The target is the sporulation protein YabP from Proteinivoraceae, or possibly a single domain of it. The binder is a nanobody, and its site lies along target strands and an adjoining loop, where hydrophobic side chains, acidic groups and accessible backbone sit close together. All structures and outcomes here are computed, so every statement about binding is a prediction from a modelled interface, not a measurement.

Target sequence: MSLEKQRENKEHKLVLTNQKKLEITGIEEVDSFNQEEIILVTFDNDLLAIKGEDLNVKNLSTDVGKVSIEGTVYEIIYAADKDSGKKGKGIIGKLFR

Starting nanobody: QVQLQESGGGLVQAGGSLRLSCAASGRGFSVNDMGWYRQAPGKERELVATISSGGSTNYADSVRGRFTIARDNAKNTVYLQMNSLNPEDTAVYYCNALVEDLLGDEVTDYWGQGTQVTVSS

This is the structural model for those sequences.
């Protein structure tokens, strides 16, 4: 099984349970994480921000493309910046303020 | 089946450095992501850093710029270089590895027993 074929067939999916447990697939990269904010990059190069309180990454695998998060989730925001670099940082800056 | 052995913890003065090591041993497996978590007294275990099999790294914001994760795939060993330590880094540090069987059908989390890091002021 080639890596290209596996990545093309993988879904990006979020499952949020009770605003407290968030399971995410289809994650290419983790840009940053702390207890208030987690910034991810999807396989399609979209930025995904998870904002909340007492966020804790319980499991992270970029080889499998999965992230498991617990805590109180307040916001889930996609930023449609498909180019890496300065454009992505500008959009991240707006999300952070 | 798979065992993780941490080493390198200890007592260090604030501003100092420590290097943790963790080797995965066993047969019939390949190692995916490896990482370090820590648990301070009275707190939940938290992710510190991960490194993928291809060398891609992720760091918690609280340690970025101070800690460096690295791995030696030939030895299935992950390292955590911890610089500019402060008392808030005091915790038990746990090694984690995602391990895939030979057929690639199952991915299982393995955890070490933990190594104490104590940073005195």
């Amino acid at each position: 099984m080639s890596l290209e074929k596996q990545r093309e067939n993988k879904e990006h999916k979020l499952v949020l349970t009770n605003q407290k447990k968030l399971e995410i697939t289809g994650i290419e990269e983790v840009d940053s994480f702390n207890q208030e904010e987690i910034i991810l990059v999807t396989f399609d190069n979209d930025l995904l921000a998870i904002k909340g309180e007492d966020l804790n990454v319980k499991n992270l695998s970029t080889d499998v493309g999965k992230v498991s998060i617990e805590g109180t989730v307040y916001e889930i925001i996609y930023a449609a910046d498909k180019d890496s670099g300065k454009k992505g940082k500008g959009i991240i800056g707006k999300l952070f303020r | 089946q798979v065992q993780l052995q941490e080493s390198g913890g200890g007592l260090v003065q604030a501003g100092g450095s420590l290097r943790l090591s963790c080797a995965a041993s066993g047969r019939g497996f390949s190692v995916n992501d490896m990482g370090w978590y820590r648990q301070a007294p009275g707190k939940e275990r938290e992710l510190v850093a991960t490194i993928s099999s291809g060398g891609s790294t992720n760091y918690a914001d609280s340690v970025r710029g101070r800690f460096t994760i690295a791995r030696d795939n030939a030895k299935n060993t992950v390292y955590l270089q911890m610089n500019s330590l402060n008392p808030e880094d005091t915790a038990v540090y746990y090694c984690n590895a995602l391990v895939e069987d030979l057929l690639g059908d199952e991915v299982t989390d393995y955890w070490g027993q933990g190594t104490q890091v104590t940073v005195s002021s």

Numbering is sequential along each chain, with no antibody scheme applied. In the starting model, the nanobody's D33 and S53 hydrogen-bond to the target loop around D63, while its framework residue L47 lies against the target's F33, V57 and L60. Each step alters the best design so far, called the reference, and is compared with it.

## Step 1: positions 52, 53 and 109

The substitutions are S to T at position 52, S to D at 53 and D to E at 109, and the variant is predicted to bind worse. It has no reliable docked arrangement, so only the old contacts can guide us. In the nanobody's CDR2, S52 grazes the target's T62 and D63, and S53 hydrogen-bonds to D63. In CDR3, D109 hydrogen-bonds to the target's N59. Aspartate at 53 would set one negative charge against another, a plausible cause, though the substitutions cannot be judged separately.

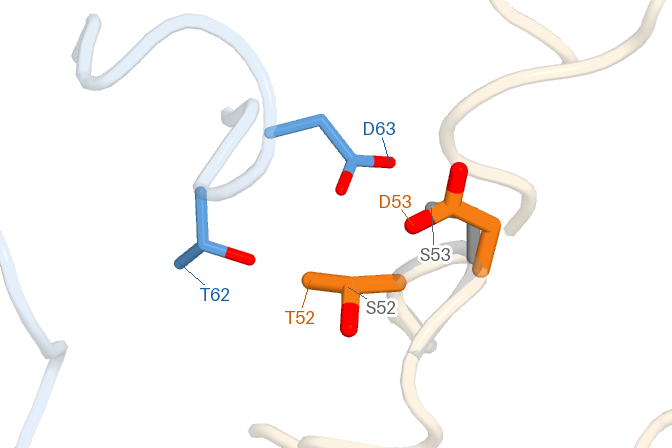
S to D at 53 and S to T at 52, overlaid on the reference pose near target T62 and D63, with old side chains gray, new ones orange and target residues blue. Throughout, dashed lines are the polar contacts of just the one model drawn; the text follows the consensus of the predictions, so the two can differ.

## Step 2: position 53

With S to N at position 53 alone, the modelled interaction gets weaker. The nanobody's serine engages the target's D63 through both side chain and backbone, whereas the asparagine variant cannot be placed with confidence. Asparagine can also donate hydrogen bonds and adds no charge, so the position probably depends on the short reach of the serine hydroxyl.

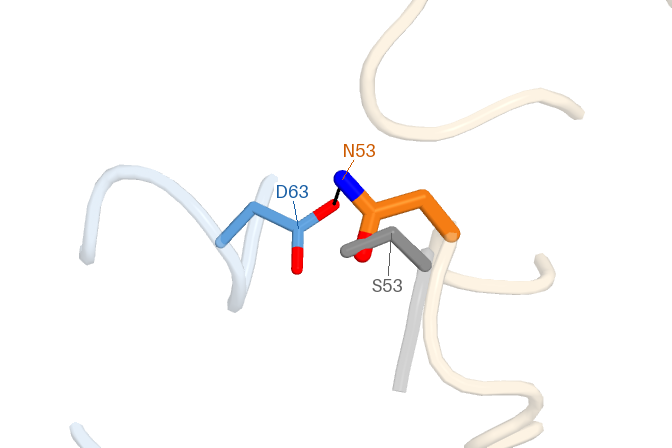
S to N at 53, beside target D63.

## Step 3: position 59

Changing Y to A at position 59 leaves predicted binding essentially unchanged. This CDR2 residue only brushes the target's F33, whether it is tyrosine or alanine, so the ring appears to contribute little. With no gain, the starting design remains the reference.

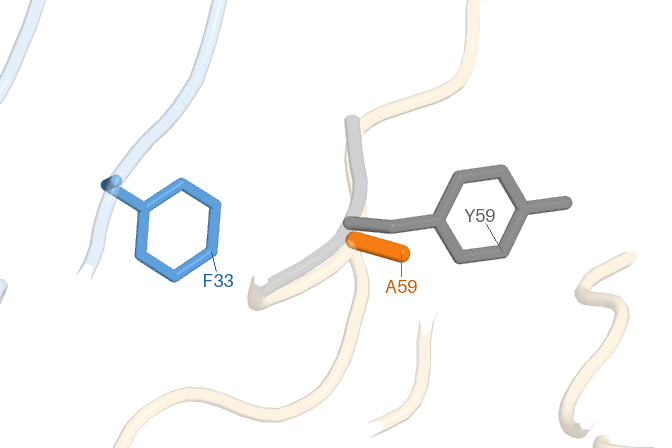
Y to A at 59, near target F33.

## Step 4: position 58

After N to Q at position 58, the modelled interface is about as good as before. Both side chains rest against the target's V30 and L60. This part of CDR2 seems to have room for a longer amide, but length alone brings no clear benefit, and the reference is kept.

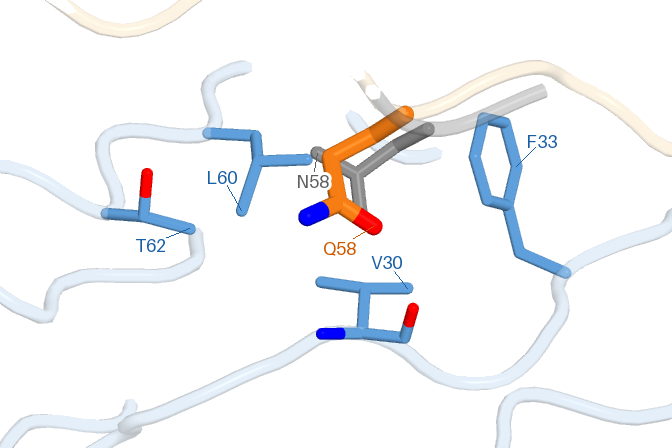
N to Q at 58, with target V30, F33, L60 and T62.

## Step 5: positions 33 and 59

Combining D to Q at position 33 with Y to L at 59 gives a poorer predicted binder, whose placement is uncertain. The nanobody's D33, in CDR1, hydrogen-bonds to the target's S61 and T62 and to the backbone of T62 and D63. Glutamine removes a like charge near D63, but it is longer and lacks the carboxylate that suits those hydrogen-bond donors. Since position 59 tolerates alanine, position 33 is the likelier cause.

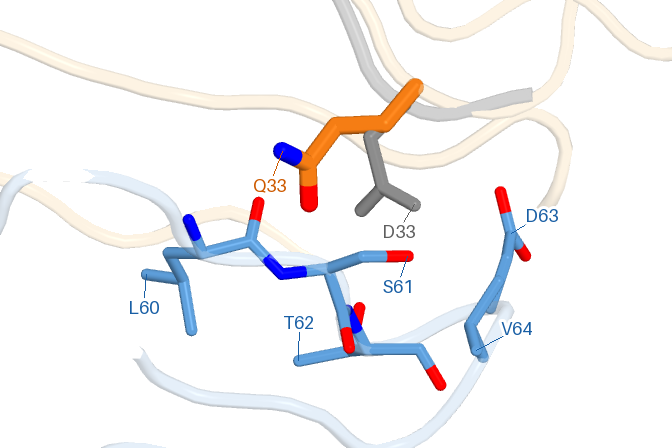
D to Q at 33, overlaid on the reference pose beside target L60 through V64.

## Step 6: position 52

Substituting S to Q at position 52 reduces predicted binding. The nanobody's serine makes only glancing contact with the target's T62 and D63, and the variant yields no trustworthy complex. So faint a contact does not explain the loss, although a larger side chain might crowd the neighbouring hydrogen bonds.

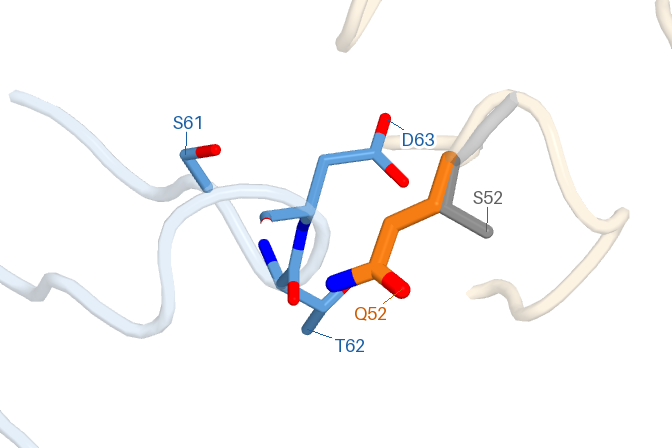
S to Q at 52, overlaid on the reference pose near target S61, T62 and D63.

## Step 7: positions 32, 53 and 98

This step makes N to S at position 32, S to W at 53 and L to R at 98, and the modelled interface deteriorates. In the reference, the nanobody's N32 leans on the target's D63, and L98 in CDR3 skims the target's N59 and S61. The variant's new contacts cannot be read reliably. Tryptophan replaces the small hydroxyl at 53 with a bulky ring, which fits the suspected size limit, but either other substitution could contribute.

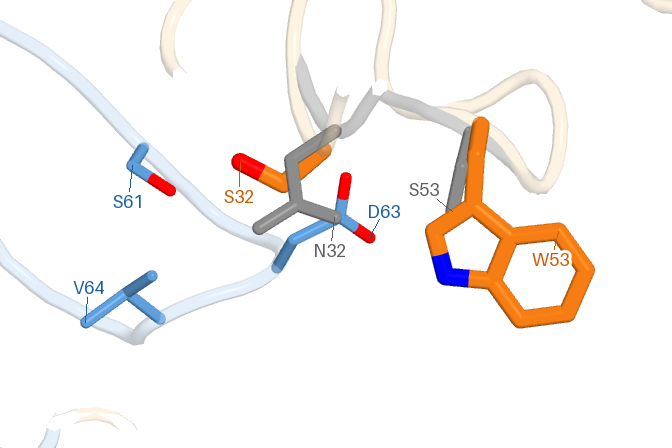
S to W at 53 and N to S at 32, overlaid on the reference pose with target S61, D63 and V64.

## Step 8: positions 33, 54 and 59

With D to T at position 33, G to A at 54 and Y to W at 59, the nanobody is predicted to bind worse and docks ambiguously. Branched, neutral threonine is unlikely to reproduce the aspartate's bonds to the target loop. The nanobody's G54 just reaches the target's D63, and an added methyl could strain this part of CDR2, while tryptophan adds bulk near the target's F33. Their shares of the loss are unknown.

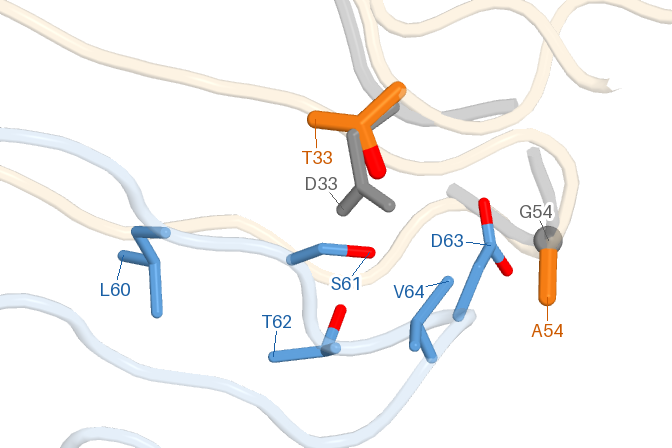
D to T at 33 and G to A at 54, overlaid on the reference pose along target L60 through V64.

## Step 9: positions 33, 53 and 59

For D to H at position 33, S to N at 53 and Y to V at 59, predicted binding is reduced. No dependable pose emerges, and both of the nanobody's hydrogen-bonding partners for the target's D63 have been replaced. Asparagine at 53 is already unfavorable alone, so this says little about the histidine or valine.

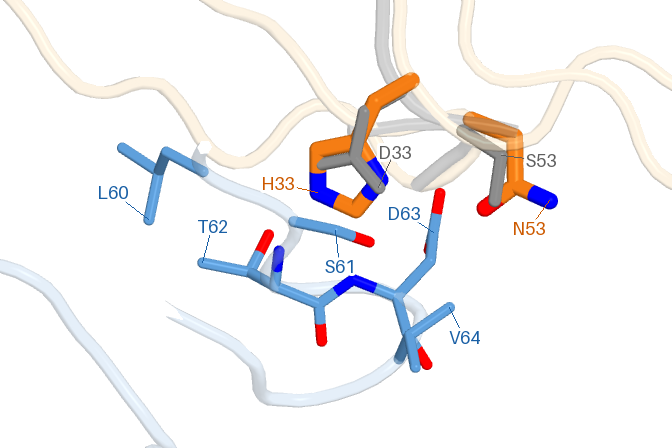
D to H at 33 and S to N at 53, overlaid on the reference pose next to target L60 through V64.

## Step 10: positions 33, 98 and 109

Here the substitutions are D to S at position 33, L to R at 98 and D to G at 109, and the modelled interaction weakens. Serine offers only a short hydroxyl to the target loop, glycine has no side chain to bond with the target's N59, and arginine brings a long, charged group near the target's S61. Without a settled complex, any of these remains a possible cause.

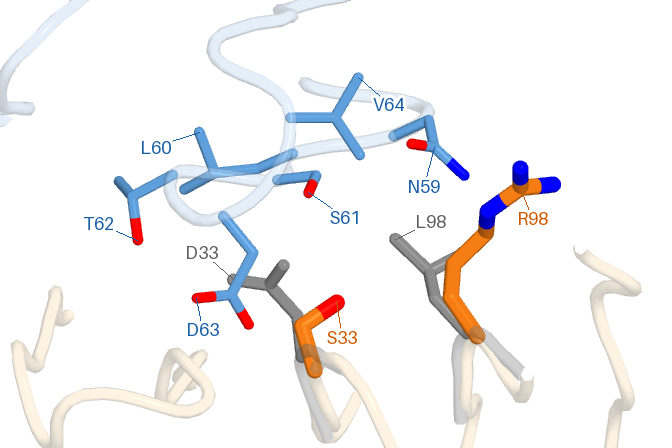
D to S at 33 and L to R at 98, overlaid on the reference pose with target N59 through V64.

## Step 11: positions 33, 58 and 59

The variant carrying D to Y at position 33, N to T at 58 and Y to E at 59 is a poorer predicted binder, with no well-defined position on the target. A tyrosine ring would be hard to fit where the compact aspartate meets the target loop. Threonine may also cover the target's V30 and L60 differently, and glutamate puts charge near its hydrophobic F33.

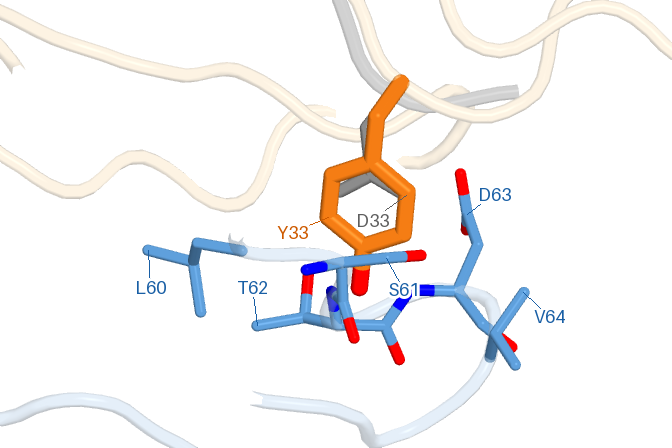
D to Y at 33, overlaid on the reference pose against target L60 through V64.

## Step 12: positions 32, 33 and 59

With N to L at position 32, D to E at 33 and Y to R at 59, the modelled interface gets worse, and the docking is again unresolved. Glutamate keeps the charge of the nanobody's D33 but extends it farther, which hints that geometry matters as well as charge. However, leucine offers no polar partner to the target's D63, and the arginine is not tested separately.

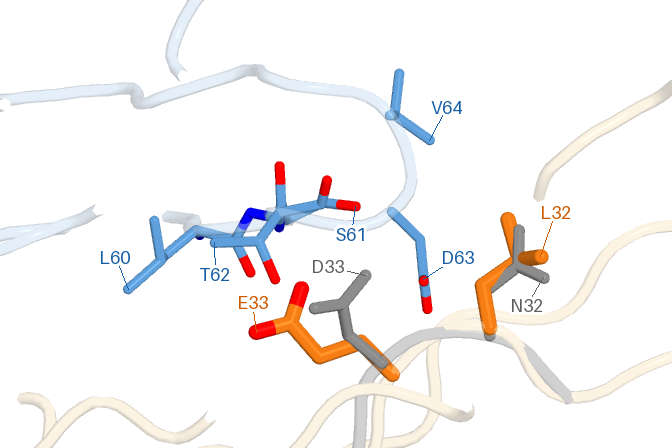
D to E at 33 and N to L at 32, overlaid on the reference pose by target L60 through V64.

## Step 13: positions 59 and 109

Pairing Y to D at position 59 with D to Y at 109 lowers predicted binding. Tyrosine may be too bulky to maintain the hydrogen bond from the nanobody's position 109 to the target's N59, or the new aspartate may sit poorly near the target's F33. The modelled placement is too uncertain to decide, and the starting design is still the reference.

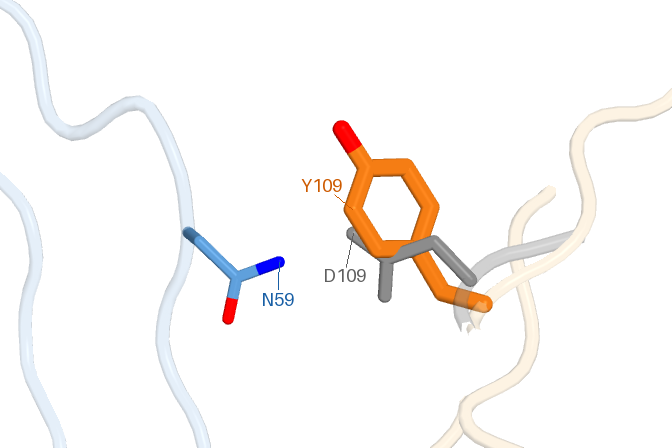
D to Y at 109, overlaid on the reference pose near target N59.

## Step 14: positions 32, 58 and 106

The substitutions N to K at position 32, N to Q at 58 and E to W at 106 give a variant that is predicted to bind better. It becomes the reference, and all three are carried forward.

The contacts change little and do not explain the gain. The nanobody's K32 rests on the target's D63 as asparagine did, Q58 still covers the target's V30 and L60, and position 106 in CDR3 has no persistent contact before or after. Lysine near the acidic loop, together with the removal of a glutamate, may improve the charge match, though no new salt bridge appears. Glutamine at 58 makes little difference alone, which points to the other substitutions or to the combination.

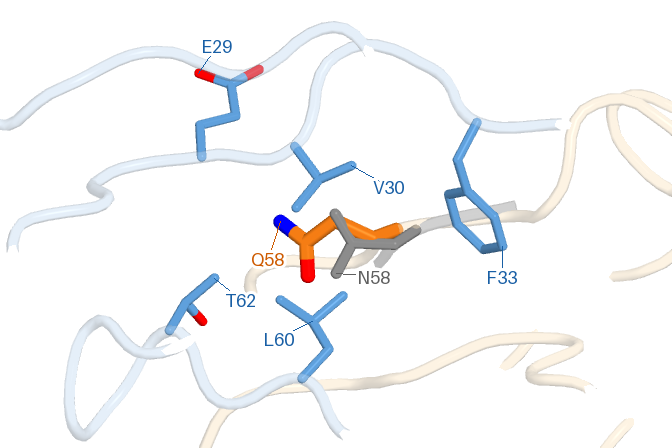
N to Q at 58, with target E29, V30, F33, L60 and T62.

## Step 15: position 107

With V to P at position 107, the modelled interface improves. The valine in CDR3 has no lasting contact with the target, and the proline only grazes the target's Q6, which seems too little to account for the result. Proline restricts the backbone, so it may hold CDR3 in a shape suited to binding. The substitution joins the reference.

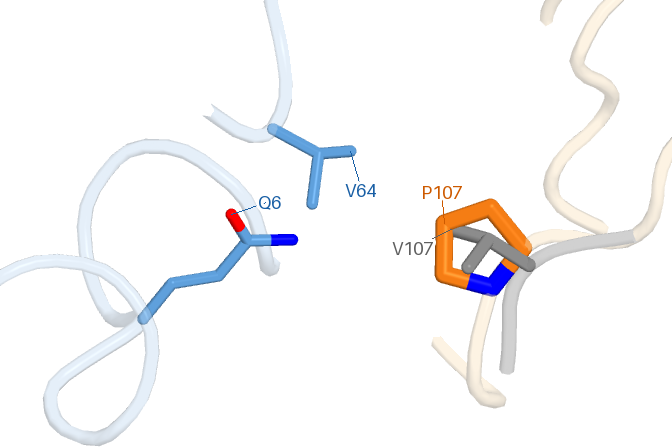
V to P at 107, with target Q6 and V64.

## Step 16: positions 103 and 109

Making L to K at position 103 and D to Q at 109, both in CDR3, gives a much stronger modelled interaction. Both enter the reference.

The nanobody's D109 hydrogen-bonded to the target's N59, whereas Q109 lies against N59 and bonds to the backbone of the target's K58. Unlike aspartate, glutamine can donate a hydrogen bond, a useful ability beside a strand's carbonyl groups. Elsewhere, the nanobody's Y37 gains a hydrogen bond to the K58 backbone, its L98 settles onto the target's S61, and its W106 meets the target's E23. A like-charge approach between the nanobody's E44 and the target's E70 disappears.

These scattered changes suggest a snugger fit overall. Position 103 makes no regular contact as leucine or lysine, but it could act through charge or loop shape, so neither substitution can take sole credit.

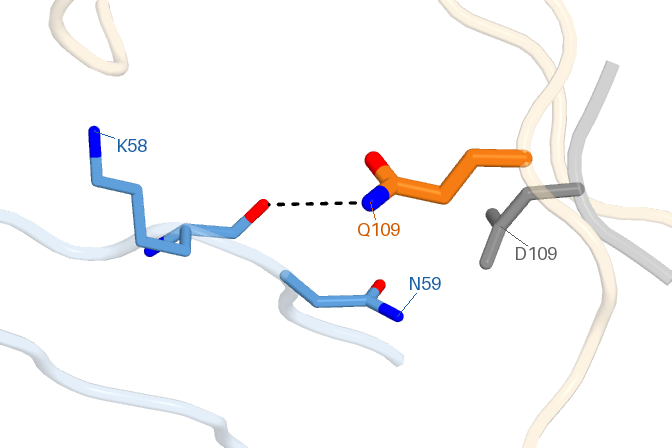
D to Q at 109, beside target K58 and N59.

## Step 17: position 59

Applied to this reference, Y to A at position 59 leaves predicted binding about the same. Either residue makes only marginal contact with the target's F33, as in step 3, and the tyrosine is retained.

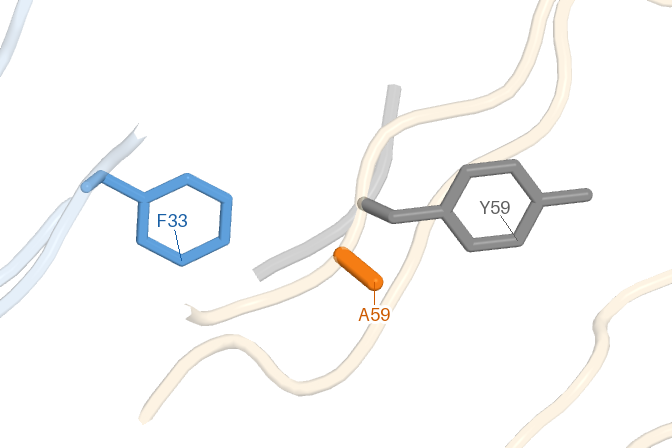
Y to A at 59, shown with target F33.

## The resulting design

The best design is the one from step 16, which carries K32, Q58, K103, W106, P107 and Q109. It is predicted to bind far better than the starting nanobody, and its interface is modelled with confidence.

Final nanobody: QVQLQESGGGLVQAGGSLRLSCAASGRGFSVKDMGWYRQAPGKERELVATISSGGSTQYADSVRGRFTIARDNAKNTVYLQMNSLNPEDTAVYYCNALVEDLKGDWPTQYWGQGTQVTVSS

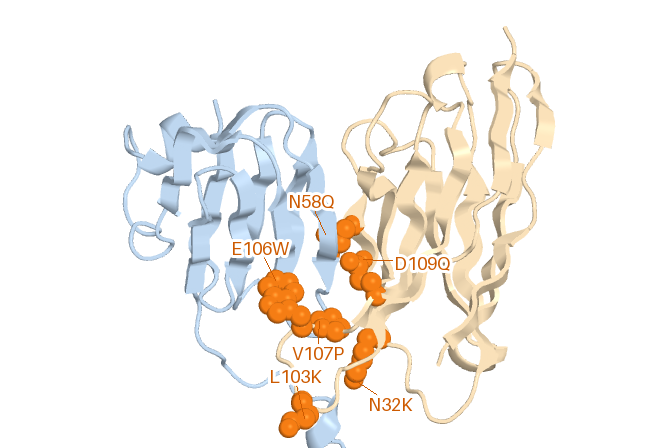
The whole final complex, with the target pale blue, the nanobody pale orange and the side chains that differ from the start as orange spheres.

## What this target wants from a binder

At the target's S61 to D63 stretch, the predictions favor compact hydrogen-bonding side chains: the binder's D33 and S53, with a small serine at 52 and lysine at 32 resting on D63. Enlarging 52 or 53 is best avoided. So is replacing D33, despite the nearby like charge, since every variant lacking it is predicted to bind worse, although each also carries other substitutions.

Across the strands, the favored design covers the target's F33, V57 and L60 with the binder's hydrophobic L47, helped by A60 at F33. Polar groups meet the target's backbone: the binder's Q58 at V30, R64 at D31, D61 at F33, and Y37 and Q109 at K58. The binder's E44 also forms a salt bridge with K58. Of these positions, only 58 and 109 are varied here. At 109 the predictions lean toward glutamine, seen together with K103, while glutamate, glycine and tyrosine appear only in poorer combinations.

CDR3 extends the final modelled interface. Its L98 sits on the target's S61, the backbone of D105 bonds to the target's K66, the broad ring of W106 spreads over E23 and K66 through S68, and P107 lies against V64. The ring at binder position 59, by contrast, appears dispensable. Overall, the predictions favor preserving the close polar fit at the target's D63 loop and seeking gains in the shape and strand contacts of CDR3.